# Substitutions in a nanobody against excisionase

The target is excisionase from Pseudomonadota: MPTAGTPREFISTAQAAKQLGLSLGAVQQMVESGKLVAWKTAGGHRRIRQDSVDALLAQAQPSRTRGPRNAGEETDRFRVMVVEDDELLRHVYREALERWALPLDVRIFEHGLDALMAVGRQPPDLLITDLRMNGVNGFEMIRRLRDNPATLDIAIVVVSSLSAEEIEAEGGLPPDVVAYGKPVPFRELHGYVQALISLVRRQRVMASDIRADN

The starting binder is a nanobody, numbered sequentially like the target: QVQLQESGGGLVQAGGSLTLSCAVSGLPLGELDLGWFRQAPGKEREFVAAILPTVDYTYYTDSVKGRFTISRDNAKNTVFLQMNSLKPEDTAVYYCAATNLSTRGKSKGKGGNNYWGQGTQVTVSS

The predicted pose of the binder on its target:
């Protein structure tokens, strides 16, 4: 129930899902668990308090600025985040990435919401994700990451069973997002990640050189 | 729709060998990521091995590398785990697992693309 003293905005389940980058089912589950505050109207429609959605968004929001990277310590590890709800494939990702013997810091998440919260606390250099995950609308997640200056620089790779036609029906992907089909093409992914590591290291060397010239 | 039936477990002495089989019905193996997990008493289920339909398609946890080999026979729609140089630490219930690669027309978010067998006991005696 809204209080009499302060106007409270209520939104539909669909509006909350869009703002959070989650599926309708995930939003409904969050209402059931109490993570979102809602009630039903007389017509049976669910109304979600905007401030409960804003609180979740604040928890998922990354640090306002990514701290400057010091040469040597932070630049030696390339941060990879994988979101995969299938247990078998999570283990395959870990073993495959380890086999590459690259300087990676790999974090693997089962749940898209947990991954989004982790992005907020410590953005990765690369996010590898499916488009259809338990409770997460991957298209909305990617759009949100590209609309936020704090996460704009994250490289995004999609690995999905969706066809090119299905992806186009959802509005497509930003042109800087690389998409692969399943089964996961680890050889191609290996080459892409090697290229990203080389680019990041070159950028860090150039930034260090600029400081030294001051 | 996809069903997995393990067989081939049993009692074996340390240093011995055993072959597990997983008969798959409902989809061809080429449409599945396939693997084995195991669970020892009082412990969480752990990954053992996986086989994918790509050119770099076998993966193993460190403790079994060089001793275990995952393979498949597409004609029999069956996945195998060859276990050599068995140790008492390998004692567990072994589960076959599969993930359906296709999500065409269906939501992956319900967890319905993951399939598990009922398990087969492997006991390695000292």

All structures and binding outcomes here come from computational prediction rather than measurement.

## Leu52Phe/Lys106Leu

The binder bearing Leu52Phe/Lys106Leu is predicted to engage the target far less tightly than the starting design, which is the current lead. Leu52, in CDR2, rests against target Val92 and Phe186, while Lys106, in CDR3, has no lasting contact. The mutant has no reliable docked structure. A rigid ring may fit poorly at 52, but neither substitution is tested alone.

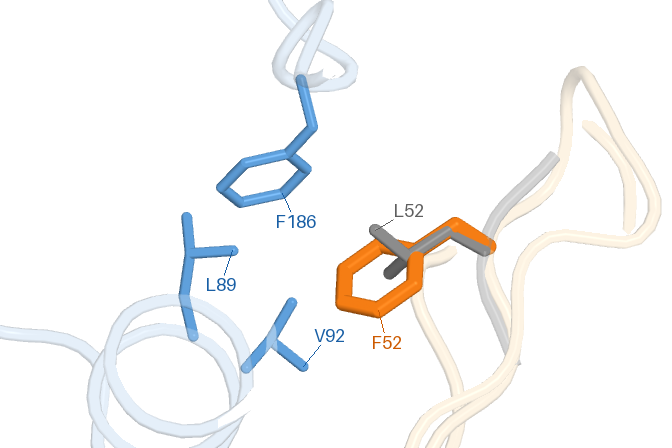
Leu52Phe on the earlier pose, near target Leu89, Val92 and Phe186, with the old side chain gray, the new orange and target residues blue. Here and below, any dashes link polar atoms that lie close in one sampled model; the text follows the consensus of the predictions, so the two can differ.

## Ala97Phe/Leu101Phe

With Ala97Phe/Leu101Phe, the binder's predicted hold on the target loosens sharply. In CDR3, Ala97 grazes target Leu88, and Leu101 lies against target Pro183 while forming a backbone hydrogen bond to Ser161. The mutant cannot be placed confidently, perhaps because one or both rings need more room than is available.

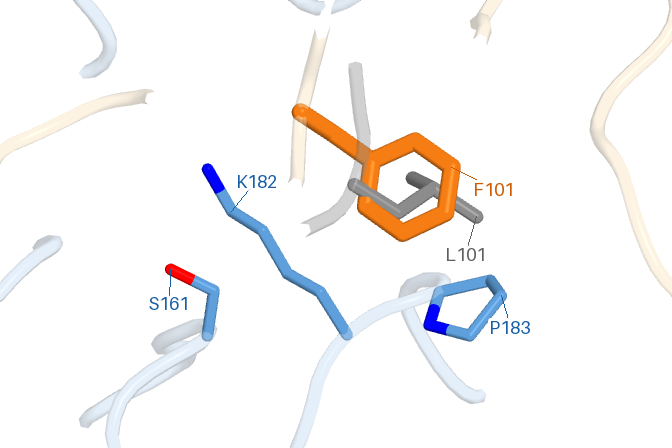
Leu101Phe near target Ser161, Lys182 and Pro183.

## Leu101Pro/Lys106Ser/Asn114Leu

When introduced into this binder, Leu101Pro/Lys106Ser/Asn114Leu impairs predicted binding. Pro101 meets target Lys182 and Pro183 but loses the hydrogen bond to Ser161. Ser106 stays out of contact, and Leu114, in CDR3, trades a glancing touch on target Asp86 for packing against Leu88. The lost bond may contribute, though the three effects cannot be separated.

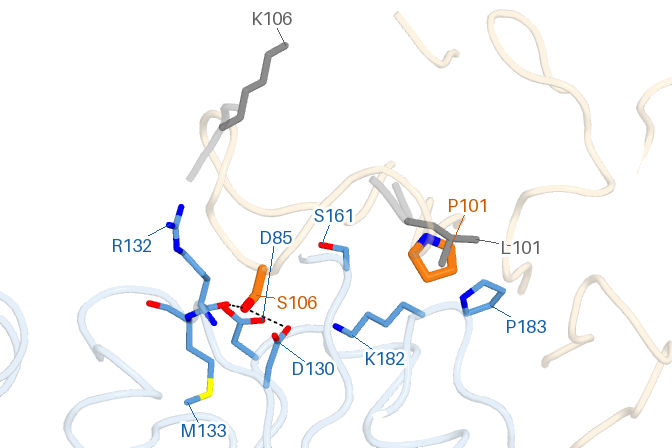
Leu101Pro/Lys106Ser with target residues including Asp85, Ser161, Lys182 and Pro183.

## Thr103Ala/Gly109Tyr

The mutant Thr103Ala/Gly109Tyr is predicted to underperform the current lead. These CDR3 positions only brush target Ser161 and Asn134, respectively, and neither replacement keeps a steady contact. Such small changes explain little, although replacing glycine could restrict the loop's shape.

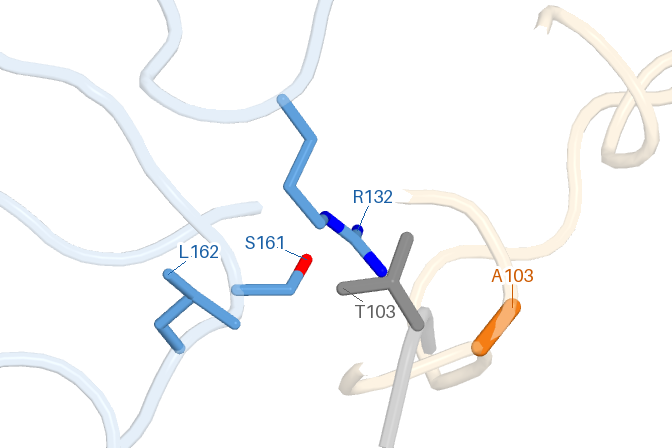
Thr103Ala near target Arg132, Ser161 and Leu162.

## Asp33Leu/Tyr59Lys

The binder bearing Asp33Leu/Tyr59Lys is expected to engage the target far less tightly than the current lead. Asp33, in CDR1, lightly touches target Leu88, Leu89 and Pro183. Tyr59, in CDR2, lies along a target helix at Val92, Glu95, Ala96 and Arg99. No dependable pose emerges. Lysine removes the aromatic surface and may be repelled by that arginine.

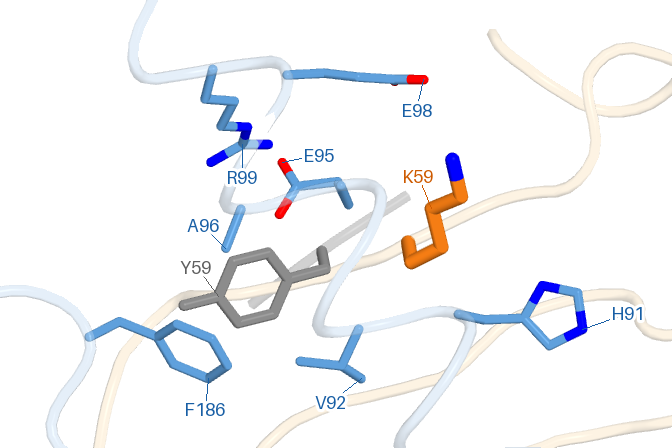
Tyr59Lys with target residues including Val92, Glu95, Ala96 and Arg99.

## Tyr59Lys/Gly111Asn

With Tyr59Lys/Gly111Asn, the modelled hold again loosens greatly, and the binder's placement is uncertain. Gly111, in CDR3, only skims target Asn134 in the current lead. Two large losses now share Lys59, which makes it the likelier cause, without isolating it.

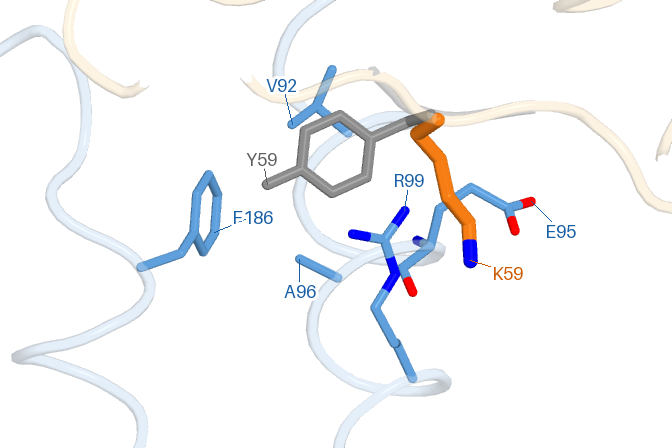
Tyr59Lys on the earlier pose, near target Val92, Glu95, Ala96 and Arg99.

## Leu34Trp/Lys108Arg

Introducing Leu34Trp/Lys108Arg impairs computed binding. Position 34, in CDR1, just reaches target Leu88 with either side chain. Lys108, in CDR3, forms salt bridges with target Asp85 and Asp130, despite the nearby positive charge of target Lys182, whereas Arg108 makes no steady contact. Binder Lys65 also loses its salt bridge to target Glu95. The missing ion pairs plausibly explain the decline: keeping a charge need not keep its partners.

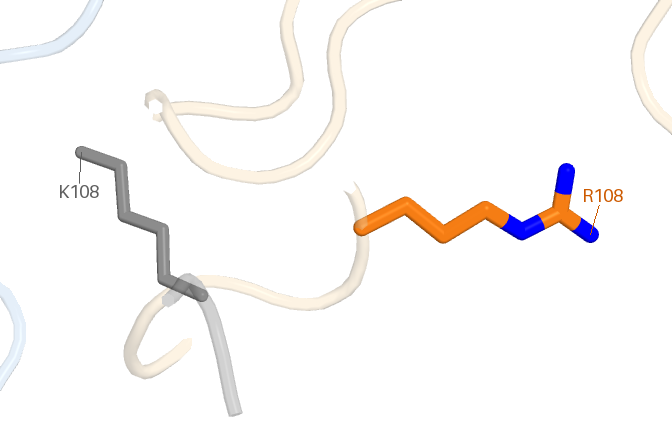
Lys108Arg, with the old binder laid onto the new pose and no target residue close enough to draw.

## Asp33Thr/Pro53Ala

The mutant Asp33Thr/Pro53Ala is predicted to outperform the current lead and takes its place. Thr33 settles against target Leu88, which aspartate only grazed, while Ala53, in CDR2, gives up most of proline's contact with target Pro183. Removing a charge beside the target's leucines may be what helps. The earlier loss with Leu33, confounded by Lys59, does not test this idea.

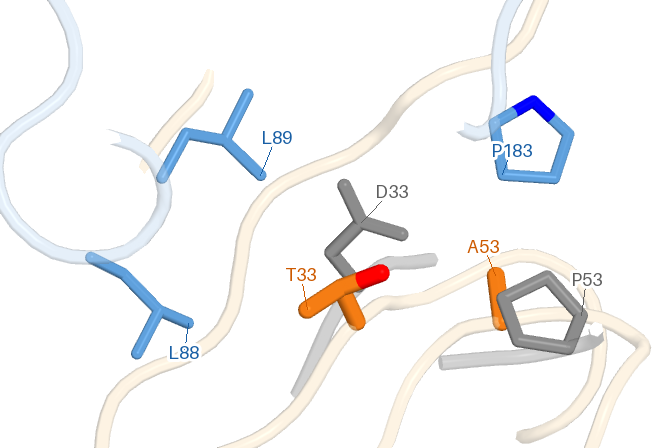
Asp33Thr/Pro53Ala near target Leu88, Leu89 and Pro183.

## Ser102Asn/Asn114Leu

The binder bearing Ser102Asn/Asn114Leu is predicted to engage the target more tightly than the current lead, and both substitutions are carried forward. Asn102, in CDR3, loses serine's faint contact with target Ser161. Leu114 now lies against target Asp86 and Glu87, where asparagine only brushed Asp86. This extra packing may help, but Leu114 also appeared in a losing mutant, so context seems to matter.

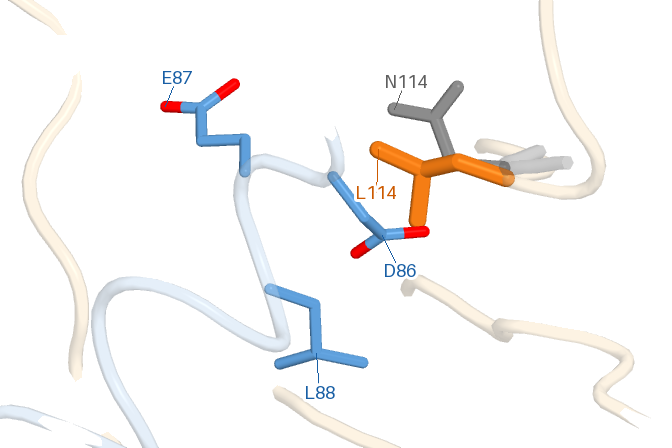
Asn114Leu near target Asp86, Glu87 and Leu88.

## Thr54Gly/Asn113Ser

With Thr54Gly/Asn113Ser, the predicted hold is essentially unchanged, and the current lead stays. Gly54, in CDR2, drops a marginal contact with target Pro183, and position 113, in CDR3, has no steady partner before or after. Both appear peripheral.

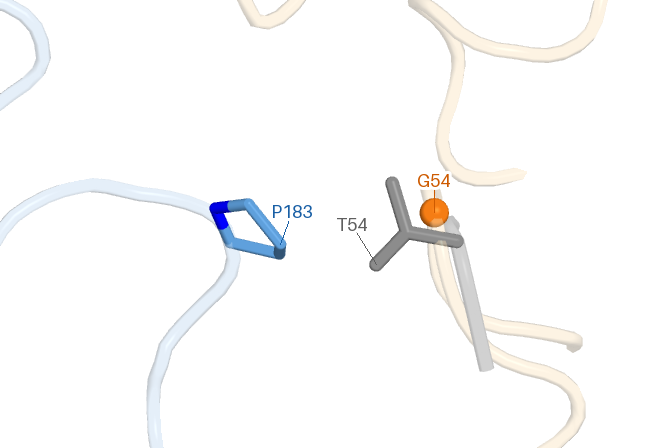
Thr54Gly near target Pro183.

## Tyr59Trp/Lys108Gln/Lys110Gly

When introduced into this binder, Tyr59Trp/Lys108Gln/Lys110Gly severely impairs predicted binding. Trp59 keeps target Val92, Glu95 and Ala96 but exchanges Arg99 for Phe186. Gln108 loses the salt bridge to target Asp130, while position 110, in CDR3, still skims target Asn134. Elsewhere, binder Trp116 leaves target Glu87, and binder Leu52, Thr103 and Arg104 gain contacts. Those gains apparently cannot offset the losses around the target's charged residues.

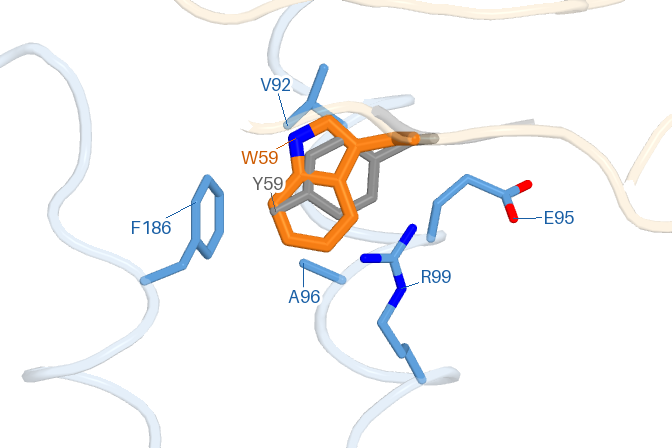
Tyr59Trp near target Val92, Glu95, Ala96, Arg99 and Phe186.

## Leu101Pro/Thr103Ala

The mutant Leu101Pro/Thr103Ala is predicted to perform like the current lead and is not kept. Pro101 retains target Lys182 but loses Pro183, Ala103 loses a light touch on target Ser161, and binder Lys108 regains its salt bridge to target Asp85. Both substitutions appeared in earlier losing mutants. Here Leu101 already lacks its hydrogen bond to target Ser161, so proline may cost less.

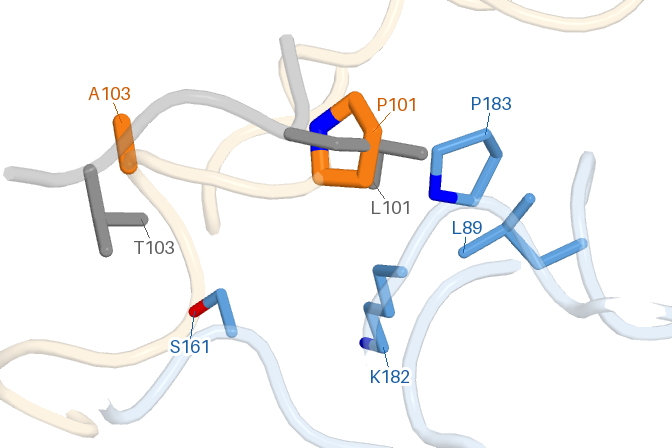
Leu101Pro/Thr103Ala near target Leu89, Ser161, Lys182 and Pro183.

## Leu34Phe/Leu52Lys

The binder bearing Leu34Phe/Leu52Lys is expected to engage the target far less tightly than the current lead, and its pose is unresolved. Leu34 only grazes target Leu88, whereas Leu52 sits against target Val92 and Phe186. Lysine would bring a charge onto that nonpolar patch. Added bulk at 34 may also matter, since tryptophan there accompanied a loss too.

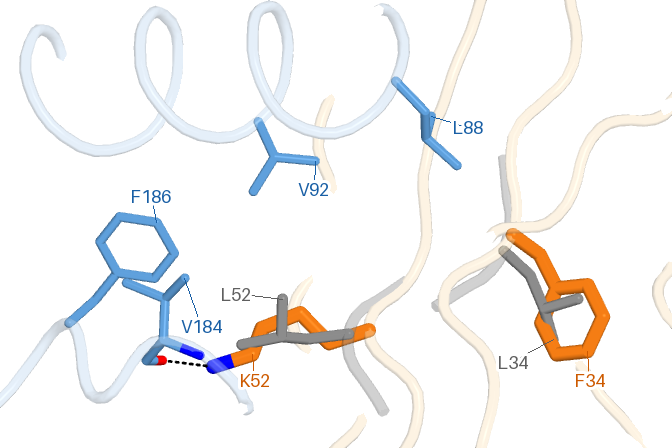
Leu34Phe/Leu52Lys near target Leu88, Val92, Val184 and Phe186.

## Thr33Asn/Tyr59Gln/Thr99Asp

With Thr33Asn/Tyr59Gln/Thr99Asp, the computed hold loosens drastically, leaving no trustworthy pose. All three sites have contacts in the current lead: Thr33 with target Leu88, Tyr59 with the helix bearing target Arg99, and binder Thr99, in CDR3, with target Asp86 and Leu89. That threonine hydrogen-bonds to Asp86, so aspartate could replace attraction with repulsion, though any of the three may contribute.

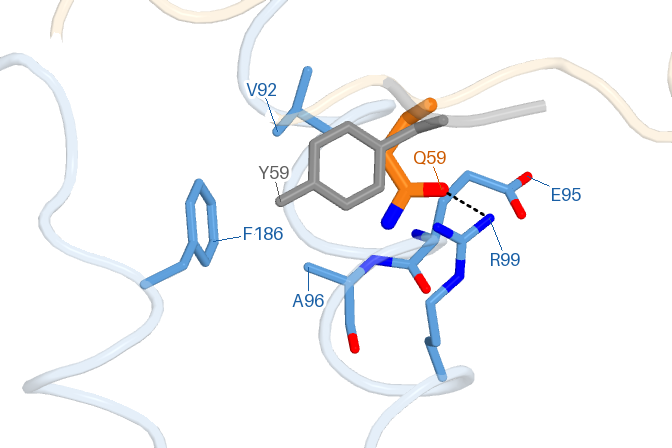
Tyr59Gln near target Val92, Glu95, Ala96, Arg99 and Phe186.

## Leu52Met/Tyr59Glu/Leu101Ser

Introducing Leu52Met/Tyr59Glu/Leu101Ser improves predicted binding, and this mutant becomes the current lead. Glu59 forms a salt bridge with target Arg99, keeping Glu95 and Ala96 while releasing Val92. Lysine, tryptophan and glutamine cannot form that ion pair, which may explain the contrast with their mutants. Met52, flexible and nonpolar, keeps target Phe186 and exchanges Val92 for Pro183. Ser101 replaces packing with a backbone hydrogen bond to target Lys182.

The pose also shifts. Binder Tyr57 gains a hydrogen bond to target Arg99 and contact with Phe186, and binder Asn102 reaches target Leu89. Binder Phe37, Thr58 and Leu114 lose contacts with target Glu87, Arg99 and Asp86, respectively. Credit belongs to the combination.

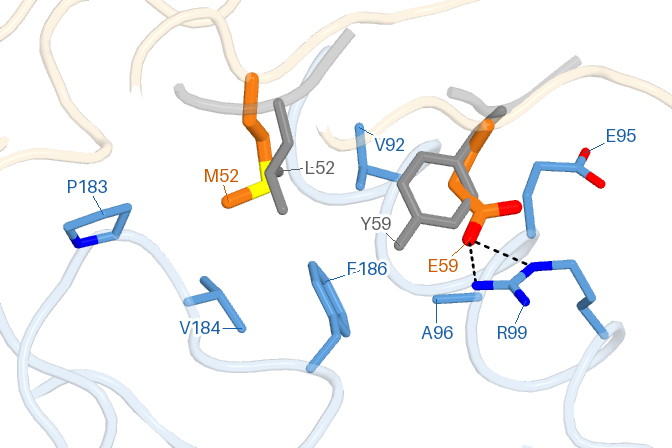
Leu52Met/Tyr59Glu with target residues including Val92, Arg99, Pro183 and Phe186.

## Tyr57Gln/Gly105Asp/Leu114Asp

The mutant Tyr57Gln/Gly105Asp/Leu114Asp is predicted to underperform the current lead. Gln57, in CDR2, keeps target Phe186 but loses the hydrogen bond to Arg99. Asp105, in CDR3, loses glycine's backbone-to-backbone bond with target Ser161. Asp114 gives up packing on target Glu87 and Leu88 and sits near the like-charged Asp86. As the pose moves, binder Ser101 and Asn102 also lose contacts, which new packing by binder Thr33, Phe37 and Met52 seemingly cannot make up for.

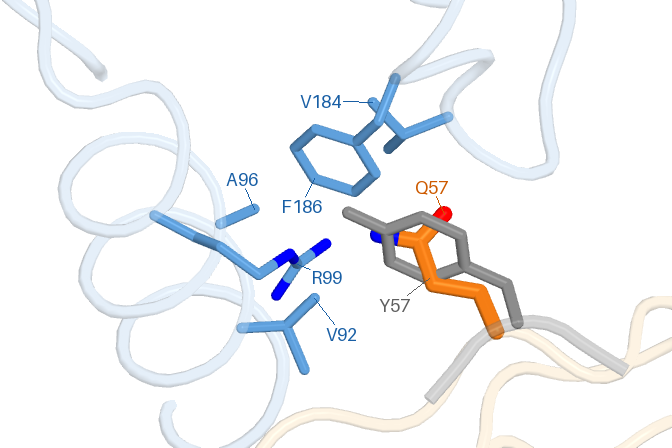
Tyr57Gln near target Val92, Ala96, Arg99, Val184 and Phe186.

## Gly35Asn/Thr103Val

The binder bearing Gly35Asn/Thr103Val is predicted to engage the target far less tightly than the current lead and cannot be docked with confidence. Gly35, in CDR1, just touches target Leu88, and Thr103 brushes target Ser161, Lys182 and Pro183. These faint contacts do not explain so large a loss, though position 35 may lack room for a side chain.

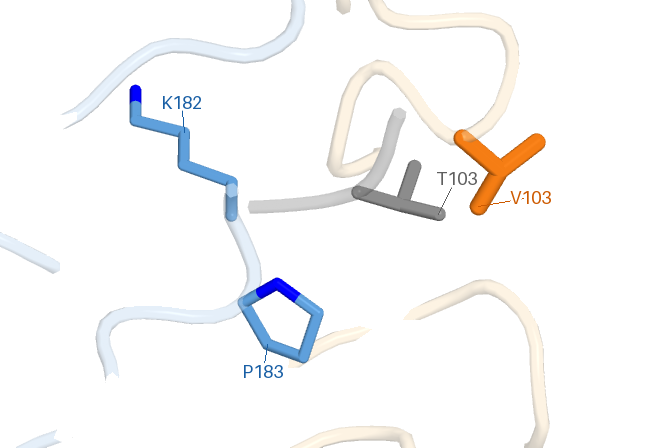
Thr103Val on the earlier pose, near target Lys182 and Pro183.

## What the target wants from a binder

The best design carries Asp33Thr/Leu52Met/Pro53Ala/Tyr59Glu/Leu101Ser/Ser102Asn/Asn114Leu. It is predicted to bind far better than the starting design, with a confidently modelled interface.

Its sequence is: QVQLQESGGGLVQAGGSLTLSCAVSGLPLGELTLGWFRQAPGKEREFVAAIMATVDYTEYTDSVKGRFTISRDNAKNTVFLQMNSLKPEDTAVYYCAATNSNTRGKSKGKGGNLYWGQGTQVTVSS

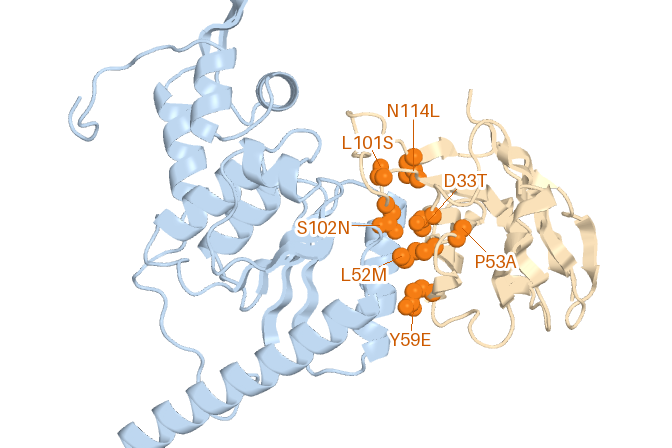
The final complex, with the target pale blue, the binder pale orange and side chains that differ from the start as orange spheres.

The predictions favor uncharged packing around target Leu88 and His91. Binder Phe37 and Phe47, in the framework, meet both, while Thr33 and Leu114 add to the cover of Leu88. Target Pro183 and Phe186 appear to suit a flexible nonpolar residue at binder position 52, such as methionine.

Around these patches, the predictions favor matched polar partners. Target Arg99 takes a salt bridge from binder Glu59 and a hydrogen bond from Tyr57. Target Glu87 pairs with binder Arg45, and target Asp86 with the hydroxyl of binder Thr99. Binder Ser101, Asn102, Gly105 and Lys106 hydrogen-bond with the target loops bearing Ser161, Lys182 and Val184. Lysine seems preferable at binder 108, although it ends up packing against target Asp85 without a salt bridge.

The predictions argue against acidic residues at binder 99 and 114, lysine at 52 or 59, aromatic bulk at 34, 52, 97 or 101, and replacing Gly35 or Gly105. Because every substitution is tested alongside others, these preferences remain inferences.